User: How can an antibody grip a site where acidic side chains, lysines and exposed backbone surround a few hydrophobic residues? The target is ATP synthase subunit delta from a marine sediment metagenome.

Target sequence: MEKQKIIEDVFDKALEIILKLNVKEYHNFIKKLILDNIEIGDETIFIGSSDQRKISESFIEDINKELKSKGEKGVLKLSVSYLPIKGGVVIGYGKIRKNISLELLLKNVREESEMQISKDLFN

Starting antibody Fv: VH: DVQLQESGPGLVKPSQSLSLTCTVTGYSITNMKRLNWIRQFPGNELEWMGYITRWGRTVYNPSLKSRISITRDTSKNQFFLQLNPVTTEDTATYYCARLRIYDDLKGYWGQGTLVTVSA VL: DIKMTQSPSLMSASPGEKVTMTCSASSSIYVVYWYQQKPRSSPKPWIYLTSNLVSGVPARFSGSGSGTSYSLTISSMEAEDAATYYCQQEKDGLPTFGAGTKLEIK

Predicted starting complex, target first:
């Protein structure tokens, strides 16, 4: 109980730190998420409303230029609709969605860490 | 090490269906961005047939679109080609391959399997 | 569809000679990929993104080009380089291959 709360506090703090990155650092982070997770280059990129000022159509178009230089399709679109995420992206095509939001990424890392920490404590 | 291996019948009759399996070892196909089928005709011409993505999206060569299906079974780490119907012009060596090497894992081709279409 | 034309279709070179083969696209493309194929073997990735050597490819190989004109060069021919070389493009996600250049050792 007490150790799980400490772990949660550490990951909550990590989320806060990531969300306070400067625009350039956040752009590099989001660009890597996009490039690692798109499949064809025609997907739609969804963001949270909190990123409206940080992530623009011109940012997506710069990624499209990079994709084209590698022979990719390079026609990603930024969605006009926002999703209820605090940061990161969701990538979609048609009805298919790939959730790469910050809160989901950190949730997955926390669950893996808690399993390893519990294993180390109770071996 | 990643390996791709084609398998299936080497002889198919005209008007029937060609079915091939690609078995992947050393890496999960759910993490490979694009898994391709490519064929090489007896005159050595290479033709890209289509691919399936990590999310299960398929993209086909327009010349084959009415006859081709690419599917997968992630539990067996396999993906499949079906071409129906076939003619003698479909006689070729069929390869499964990973073509996108800039992200890669060092682009991989299977050893190929010859399929002869004859009566 | 973008047609890839390789030239020459067949060439020979003595050990130590510089070898250059070309690959032309019917319209402007961004990059090409090169494959080496020996008899009874599958094509092997050789050069990617126009100019980068696949790991294990000898440094005597290089690739260059832009737009519609691309080339593969061997600075000094060796017997093991005898093979057929294919170029490939994939603009807009639709791969097409050249017909190949067969390179023989004299």
């Amino acid at each position: 109980m007490e150790k799980q709360k400490i772990i949660e506090d550490v990951f909550d703090k990590a989320l806060e730190i990531i969300l306070k990155l400067n625009v350039k650092e956040y752009h590099n982070f989001i660009k890597k998420l996009i490039l690692d997770n798109i499949e064809i280059g025609d997907e739609t990129i969804f963001i949270g409303s909190s990123d409206q000022r940080k992530i623009s159509e011109s940012f997506i178009e710069d990624i499209n230029k990079e994709l084209k230089s590698k022979g990719e399709k390079g026609v990603l679109k930024l969605s006009v609709s926002y999703l209820p995420i605090k940061g990161g992206v969701v990538i979609g095509y048609g009805k298919i969605r790939k959730n790469i939001s910050l809160e989901l990424l950190l949730k997955n890392v926390r669950e893996e860490s808690e399993m390893q920490i519990s294993k180390d404590l109770f071996n | 090490d990643v390996q791709l291996q084609e398998s299936g019948p080497g002889l198919v009759k005209p008007s029937q269906s060609l079915s091939l399996t690609c078995t992947v070892t050393g890496y999960s196909i759910t993490n490979m961005k694009r898994l391709n089928w490519i064929r090489q005709f007896p005159g050595n011409e290479l033709e890209w047939m289509g691919y399936i993505t990590r999310w299960g999206r398929t993209v086909y060569n327009p010349s084959l679109k009415s006859r081709i299906s690419i599917t997968r079974d992630t539990s067996k780490n396999q993906f499949f080609l079906q071409l129906n119907p076939v003619t003698t012009e479909d006689t070729a060596t069929y390869y499964c391959a990973r073509l996108r090497i800039y992200d890669d894992l060092k682009g991989y081709w299977g050893q190929g399997t010859l399929v002869t279409v004859s009566a | 569809d973008i047609k890839m034309t390789q030239s020459p279709s067949l060439m020979s070179a003595s050990p130590g000679e510089k070898v250059t083969m070309t690959c032309s696209a019917s319209s402007s493309i961004y990059v090409v990929y090169w494959y080496q194929q020996k008899p009874r073997s599958s094509p092997k990735p050789w050069i990617y993104l126009t100019s980068n050597l696949v790991s294990g490819v000898p440094a005597r190989f290089s690739g260059s080009g832009s737009g519609t004109s691309y080339s593969l060069t061997i600075s000094s021919m060796e017997a093991e380089d005898a093979a057929t070389y294919y170029c490939q493009q994939e603009k807009d996600g639709l791969p097409t291959f050249g017909a190949g250049t067969k390179l023989e050792i004299k």

Model: It has to complement both charges and replace the hydrogen bonds to water that it displaces. All structures and binding effects here are predicted, not measured. Numbering is sequential along each chain, and each step is compared with the reference, the best design so far.

User: Is binding predicted to be better or worse after light-chain valine 31 to leucine and aspartate 92 to serine?

Model: Far worse. Val31 in CDR-L1 and Asp92 in CDR-L3 only graze the target around Gly71. The variant has no reliable docked position, so contacts cannot explain the loss. The starting design remains the reference.

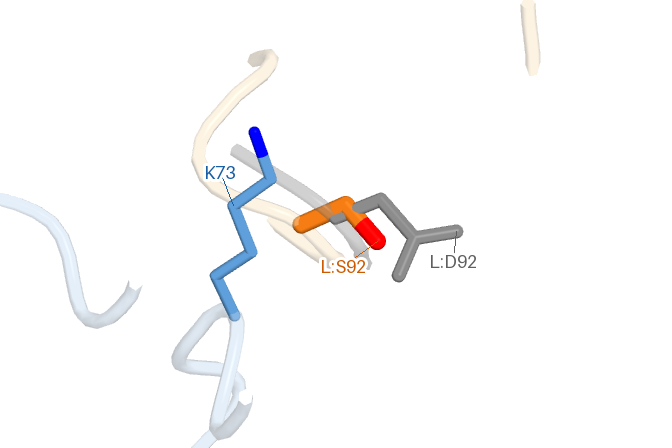
Light-chain aspartate 92 to serine near target Lys73, with the old side chain gray, the new orange and target residues blue. Dashes in these pictures mark polar contacts in a single prediction; the text goes by what most predictions agree on, which may be fewer bonds.

User: With heavy-chain tryptophan 55 to isoleucine and light-chain tyrosine 30 to serine, is the modelled binder stronger or weaker?

Model: Stronger. In CDR-H2, Trp55 hydrogen-bonds to target Glu39 and covers Ile91, Ile96 and Lys98, whereas isoleucine keeps only Ile96. In CDR-L1, Tyr30 rests against target Lys68 and Ser69; serine stays beside Ser69 and hydrogen-bonds to the Lys68 backbone. Smaller side chains may let the loops settle better, though neither mutation is isolated. Both enter the reference.

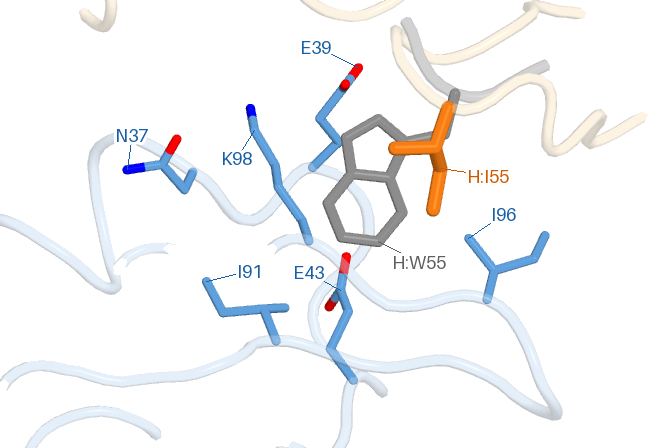
Heavy-chain tryptophan 55 to isoleucine, with target Glu39, Ile91, Ile96 and Lys98.

User: True or false: heavy-chain lysine 33 to arginine is expected to favor binding.

Model: False; predicted binding is essentially unchanged. This CDR-H1 lysine hydrogen-bonds to the backbone of target Leu35, Asp36 and Ile38. Arginine retains Leu35 and Asp36, while heavy-chain Arg54 picks up Ile38. Either cation seems to suit these carbonyls, and lysine stays.

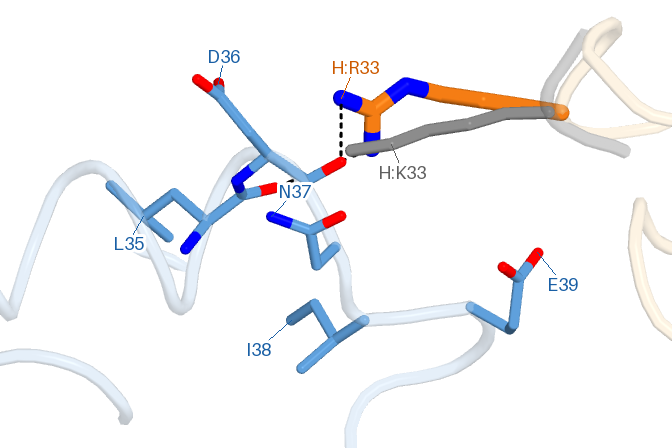
Heavy-chain lysine 33 to arginine, with target Leu35 through Glu39.

User: Would a variant with heavy-chain arginine 100 to serine and light-chain valine 31 to tyrosine be expected to beat the reference?

Model: Probably not; it falls far short. Arg100 in CDR-H3 forms a salt bridge with target Glu72, and Val31 sits against target Lys70. Serine cannot supply that charge and tyrosine may fit poorly, but without a dependable model of the complex, both explanations are guesses. Neither is kept.

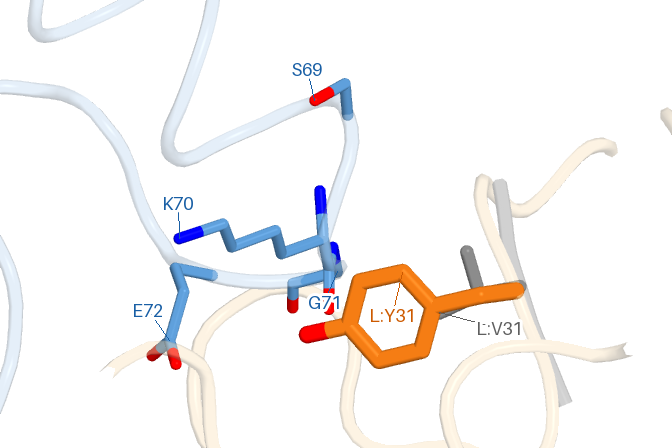
Light-chain valine 31 to tyrosine, overlaid on the earlier design's pose, with target Ser69 through Glu72.

User: Does predicted binding get better or worse after heavy-chain arginine 34 to glutamine and light-chain leucine 49 to asparagine?

Model: Worse, apparently. Arg34 in CDR-H1 holds target Glu39 through packing and backbone hydrogen bonds; glutamine preserves only part of that bonding. Leu49 in CDR-L2 lies against target Lys70, which asparagine releases. Lysine's stem is hydrocarbon, so a nonpolar neighbor plausibly suits it. Either loss could matter, and the reference stands.

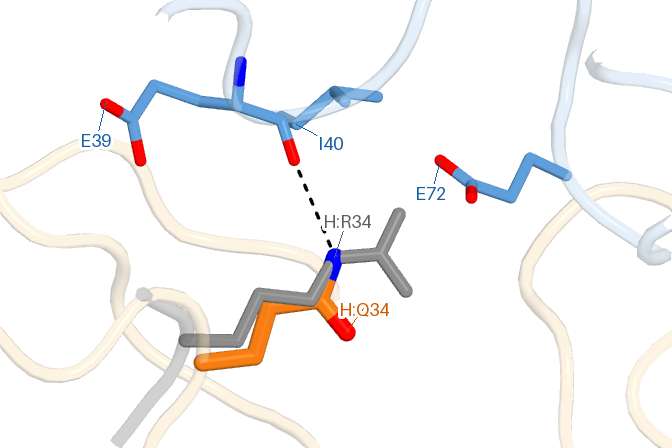
Heavy-chain arginine 34 to glutamine, with target Glu39, Ile40 and Glu72.

User: Do heavy-chain tyrosine 102 to phenylalanine and glycine 107 to glutamate make a stronger or weaker predicted binder?

Model: Stronger. In CDR-H3, Tyr102 leans on target Lys70 and hydrogen-bonds to Glu72. Phenylalanine instead nestles among target Ile38, Glu39, Leu67 and Glu72, a partly hydrophobic setting. Heavy-chain Asp103 gains a salt bridge to Lys70, despite approaching acidic Glu66. Position 107 makes no lasting target contact either way, but could influence the loop's shape. The pair joins the reference.

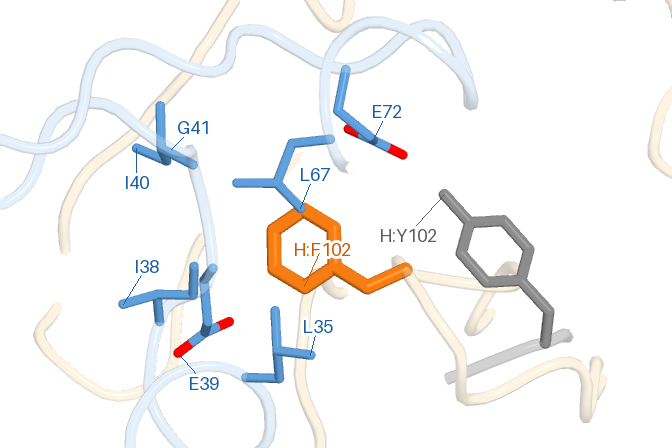
Heavy-chain tyrosine 102 to phenylalanine, with the old binder overlaid on the new pose, near target Ile38, Glu39, Leu67 and Glu72.

User: True or false: heavy-chain phenylalanine 102 to tyrosine, with light-chain aspartate 92 to serine, improves computed binding.

Model: False; it stays about level. Tyrosine keeps target Leu67 and Glu72 but loses Ile38 and Glu39, while Ser92 adds a backbone-to-backbone hydrogen bond with target Gly71. These effects may cancel, or both rings may serve, so the previous gain cannot simply be credited to removing a hydroxyl. The reference is unchanged.

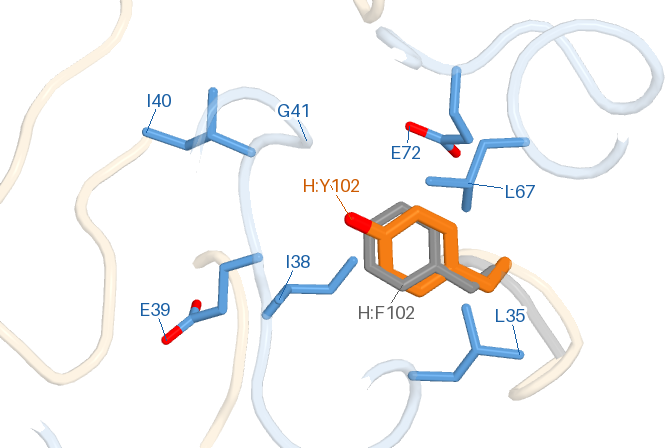
Heavy-chain phenylalanine 102 to tyrosine, with target Ile38, Glu39, Leu67 and Glu72.

User: If built, would light-chain glutamate 90 to threonine be expected to outbind the reference?

Model: Most likely, yes. Glu90 in CDR-L3 touches target Gly71 but brings its negative charge close to target Glu72. Threonine removes that pairing and hydrogen-bonds to the Gly71 backbone. This lone mutation earns the credit, probably by exchanging repulsion for a polar bond, and is carried forward.

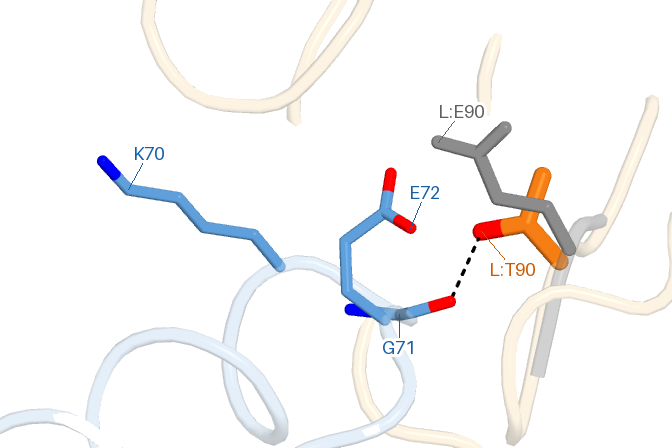
Light-chain glutamate 90 to threonine, with target Lys70, Gly71 and Glu72.

User: Should we expect better or worse binding after heavy-chain threonine 53 to asparagine and light-chain serine 30 to glutamate?

Model: Worse, by the prediction. Thr53 in CDR-H2 touches target Glu39 and Ile40; asparagine loses Ile40, and heavy-chain Arg34 and Arg54 each give up a backbone hydrogen bond to Glu39. Glu30 adds contact with target Lys68 alongside Ser69, but forms no salt bridge. A looser hold on Glu39 and Ile40 may be responsible. Both are dropped.

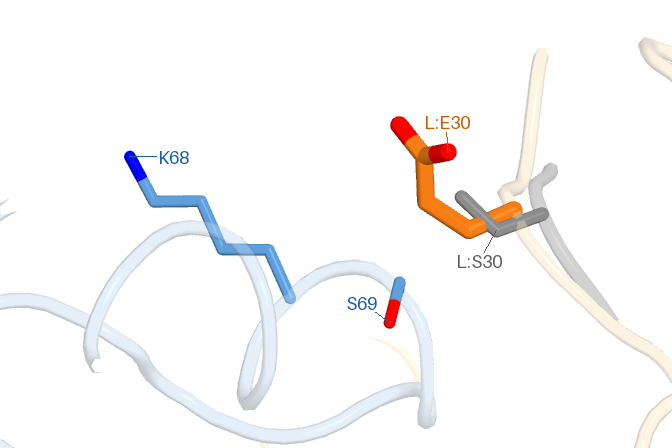
Light-chain serine 30 to glutamate, with target Lys68 and Ser69.

User: Is the variant with light-chain threonine 90 to serine and aspartate 92 to glycine modelled as stronger or weaker?

Model: Neither, about on par. Serine preserves threonine's hydrogen bond to the target Gly71 backbone, suggesting that the hydroxyl matters more than the methyl. Gly92, like aspartate, only brushes target Glu72 and Lys73. The reference holds.

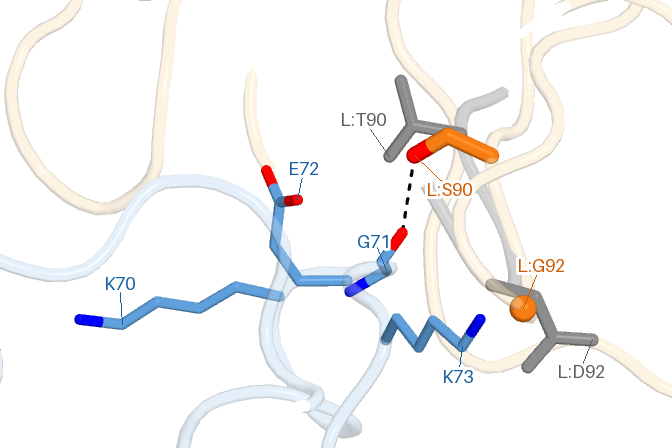
Light-chain threonine 90 to serine and aspartate 92 to glycine, with target Lys70 through Lys73.

User: True or false: heavy-chain threonine 53 to serine and arginine 54 to tyrosine favor binding in the model.

Model: False; they are predicted to disfavor it. Serine, like asparagine, loses target Ile40, perhaps for want of threonine's methyl. Tyr54 hydrogen-bonds to target Lys98 and the Asn37 backbone, and removes a positive charge near Lys98, but forfeits arginine's salt bridge to Glu39. The new bonds apparently fail to cover those losses, so neither mutation stays.

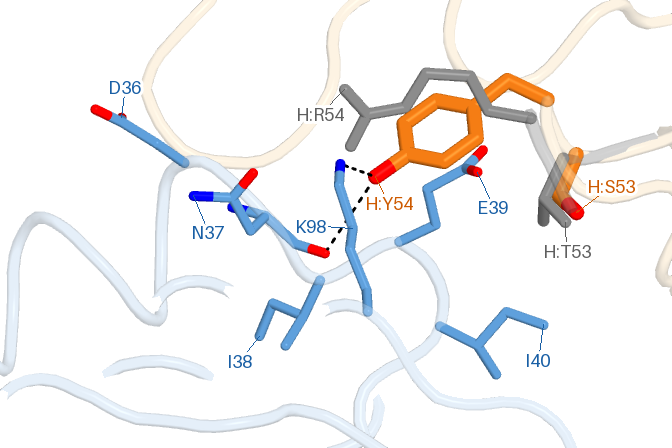
Heavy-chain threonine 53 to serine and arginine 54 to tyrosine, with target Asn37, Glu39, Ile40 and Lys98.

User: Would heavy-chain valine 59 to arginine plus light-chain tyrosine 33 to glutamine beat the reference in predicted binding?

Model: Probably not; they come out even. In CDR-H2, arginine keeps valine's contact with target Ile40 but approaches positively charged Lys73. In CDR-L1, glutamine loses tyrosine's hydrogen bond to the target Lys70 backbone. Heavy-chain Arg100 gains one there, which may compensate. Neither is adopted.

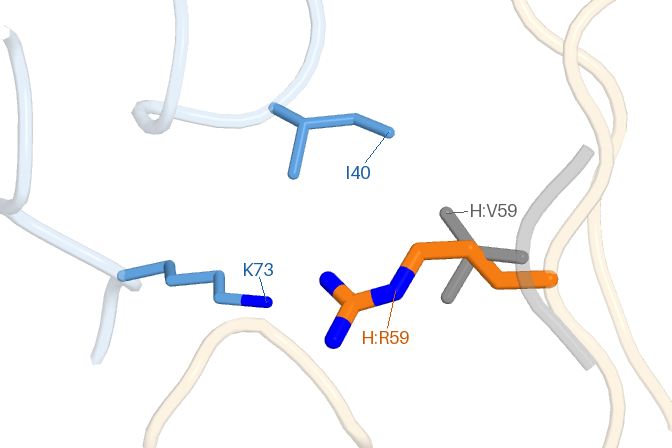
Heavy-chain valine 59 to arginine, with target Ile40 and Lys73.

User: Is computed binding better or worse after light-chain valine 31 to methionine?

Model: Neither, it should be similar. Methionine trades valine's packing on target Lys70 for glancing contact, while light-chain Asp92 gains a backbone hydrogen bond with Gly71. Size alone therefore seems not to explain the leucine and tyrosine variants; methionine's flexibility may help. Valine remains.

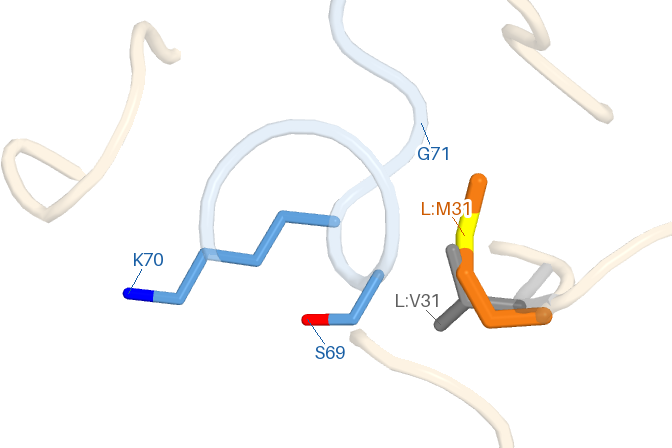
Light-chain valine 31 to methionine, with target Ser69, Lys70 and Gly71.

User: With heavy-chain arginine 34 to tyrosine and arginine 57 to histidine, is the predicted binder stronger or weaker?

Model: Much weaker. Tyr34 still hydrogen-bonds to the target Glu39 backbone but loses arginine's salt bridge to Glu72. In CDR-H2, His57 keeps target Tyr93 but gives up Ile40 and the salt bridge to Asp42. Removing two cations from this acidic surface is the likely cause, though their shares are unknown. Both arginines stay.

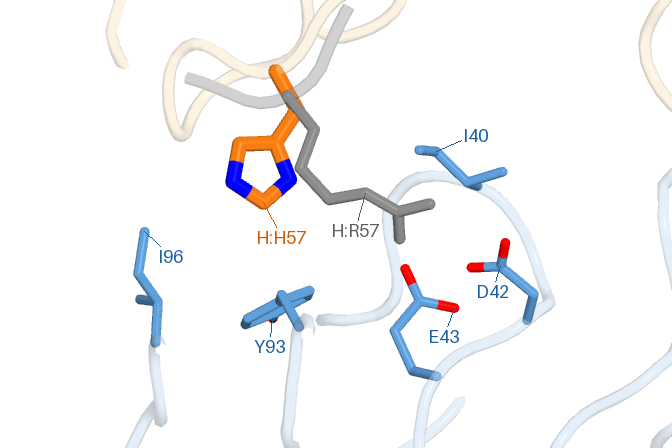
Heavy-chain arginine 57 to histidine, with target Ile40, Asp42, Glu43 and Tyr93.

User: True or false: heavy-chain methionine 32 to leucine and light-chain aspartate 92 to tyrosine are expected to favor binding.

Model: False; binding looks unaffected in the prediction. Met32 in CDR-H1 only skims target Glu39, and leucine makes no lasting contact. Tyr92 is as peripheral to target Gly71 through Lys73 as aspartate. Neither is retained.

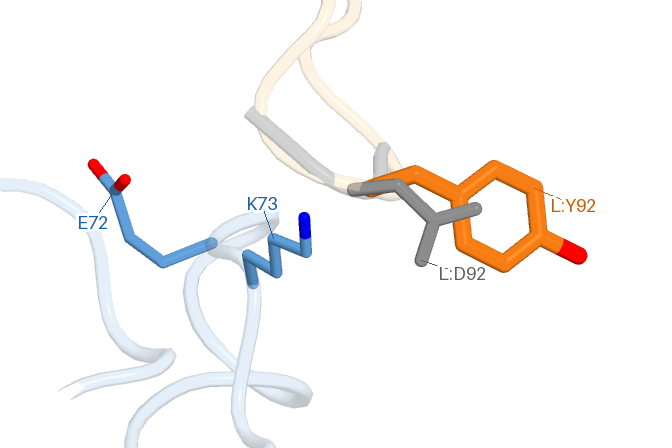
Light-chain aspartate 92 to tyrosine, with target Glu72 and Lys73.

User: Which design is best overall, and what does this target want?

Model: The step 8 design, predicted to bind far better than the start, with a confidently modelled interface. It carries heavy-chain Ile55, Phe102 and Glu107, and light-chain Ser30 and Thr90.

Its sequence: VH: DVQLQESGPGLVKPSQSLSLTCTVTGYSITNMKRLNWIRQFPGNELEWMGYITRIGRTVYNPSLKSRISITRDTSKNQFFLQLNPVTTEDTATYYCARLRIFDDLKEYWGQGTLVTVSA VL: DIKMTQSPSLMSASPGEKVTMTCSASSSISVVYWYQQKPRSSPKPWIYLTSNLVSGVPARFSGSGSGTSYSLTISSMEAEDAATYYCQQTKDGLPTFGAGTKLEIK

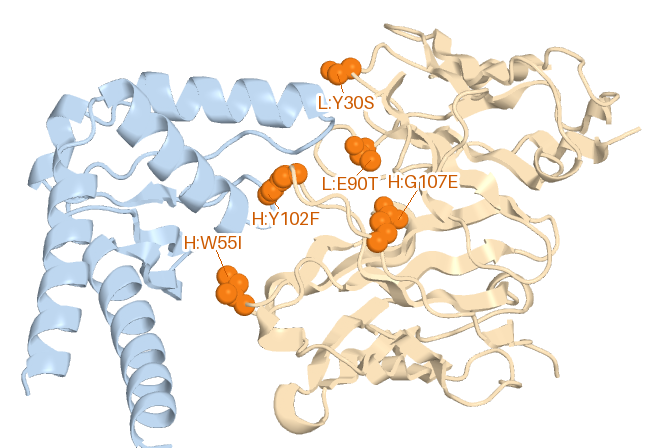
The final complex, target pale blue and binder pale orange, with side chains that differ from the start as orange spheres.

The predictions favor heavy-chain arginines at 34, 54 and 57, facing target Glu72, Glu39 and Asp42, and a cation at 33 for the backbone near Asp36. They also favor heavy-chain threonine at 53 against Ile40, isoleucine at 55 against Ile96, and an aromatic ring at 102 beside Leu67.

On the light chain, they favor a small hydroxyl side chain at 90 for the Gly71 backbone, serine at 30, and nonpolar Val31 and Leu49 against Lys70. Position 92 appears permissive.

Avoid an acid at light-chain 90, next to target Glu72. Be wary, too, of replacing the interface arginines or heavy-chain Thr53, or putting leucine or tyrosine at light-chain 31, although that evidence comes only from paired mutations.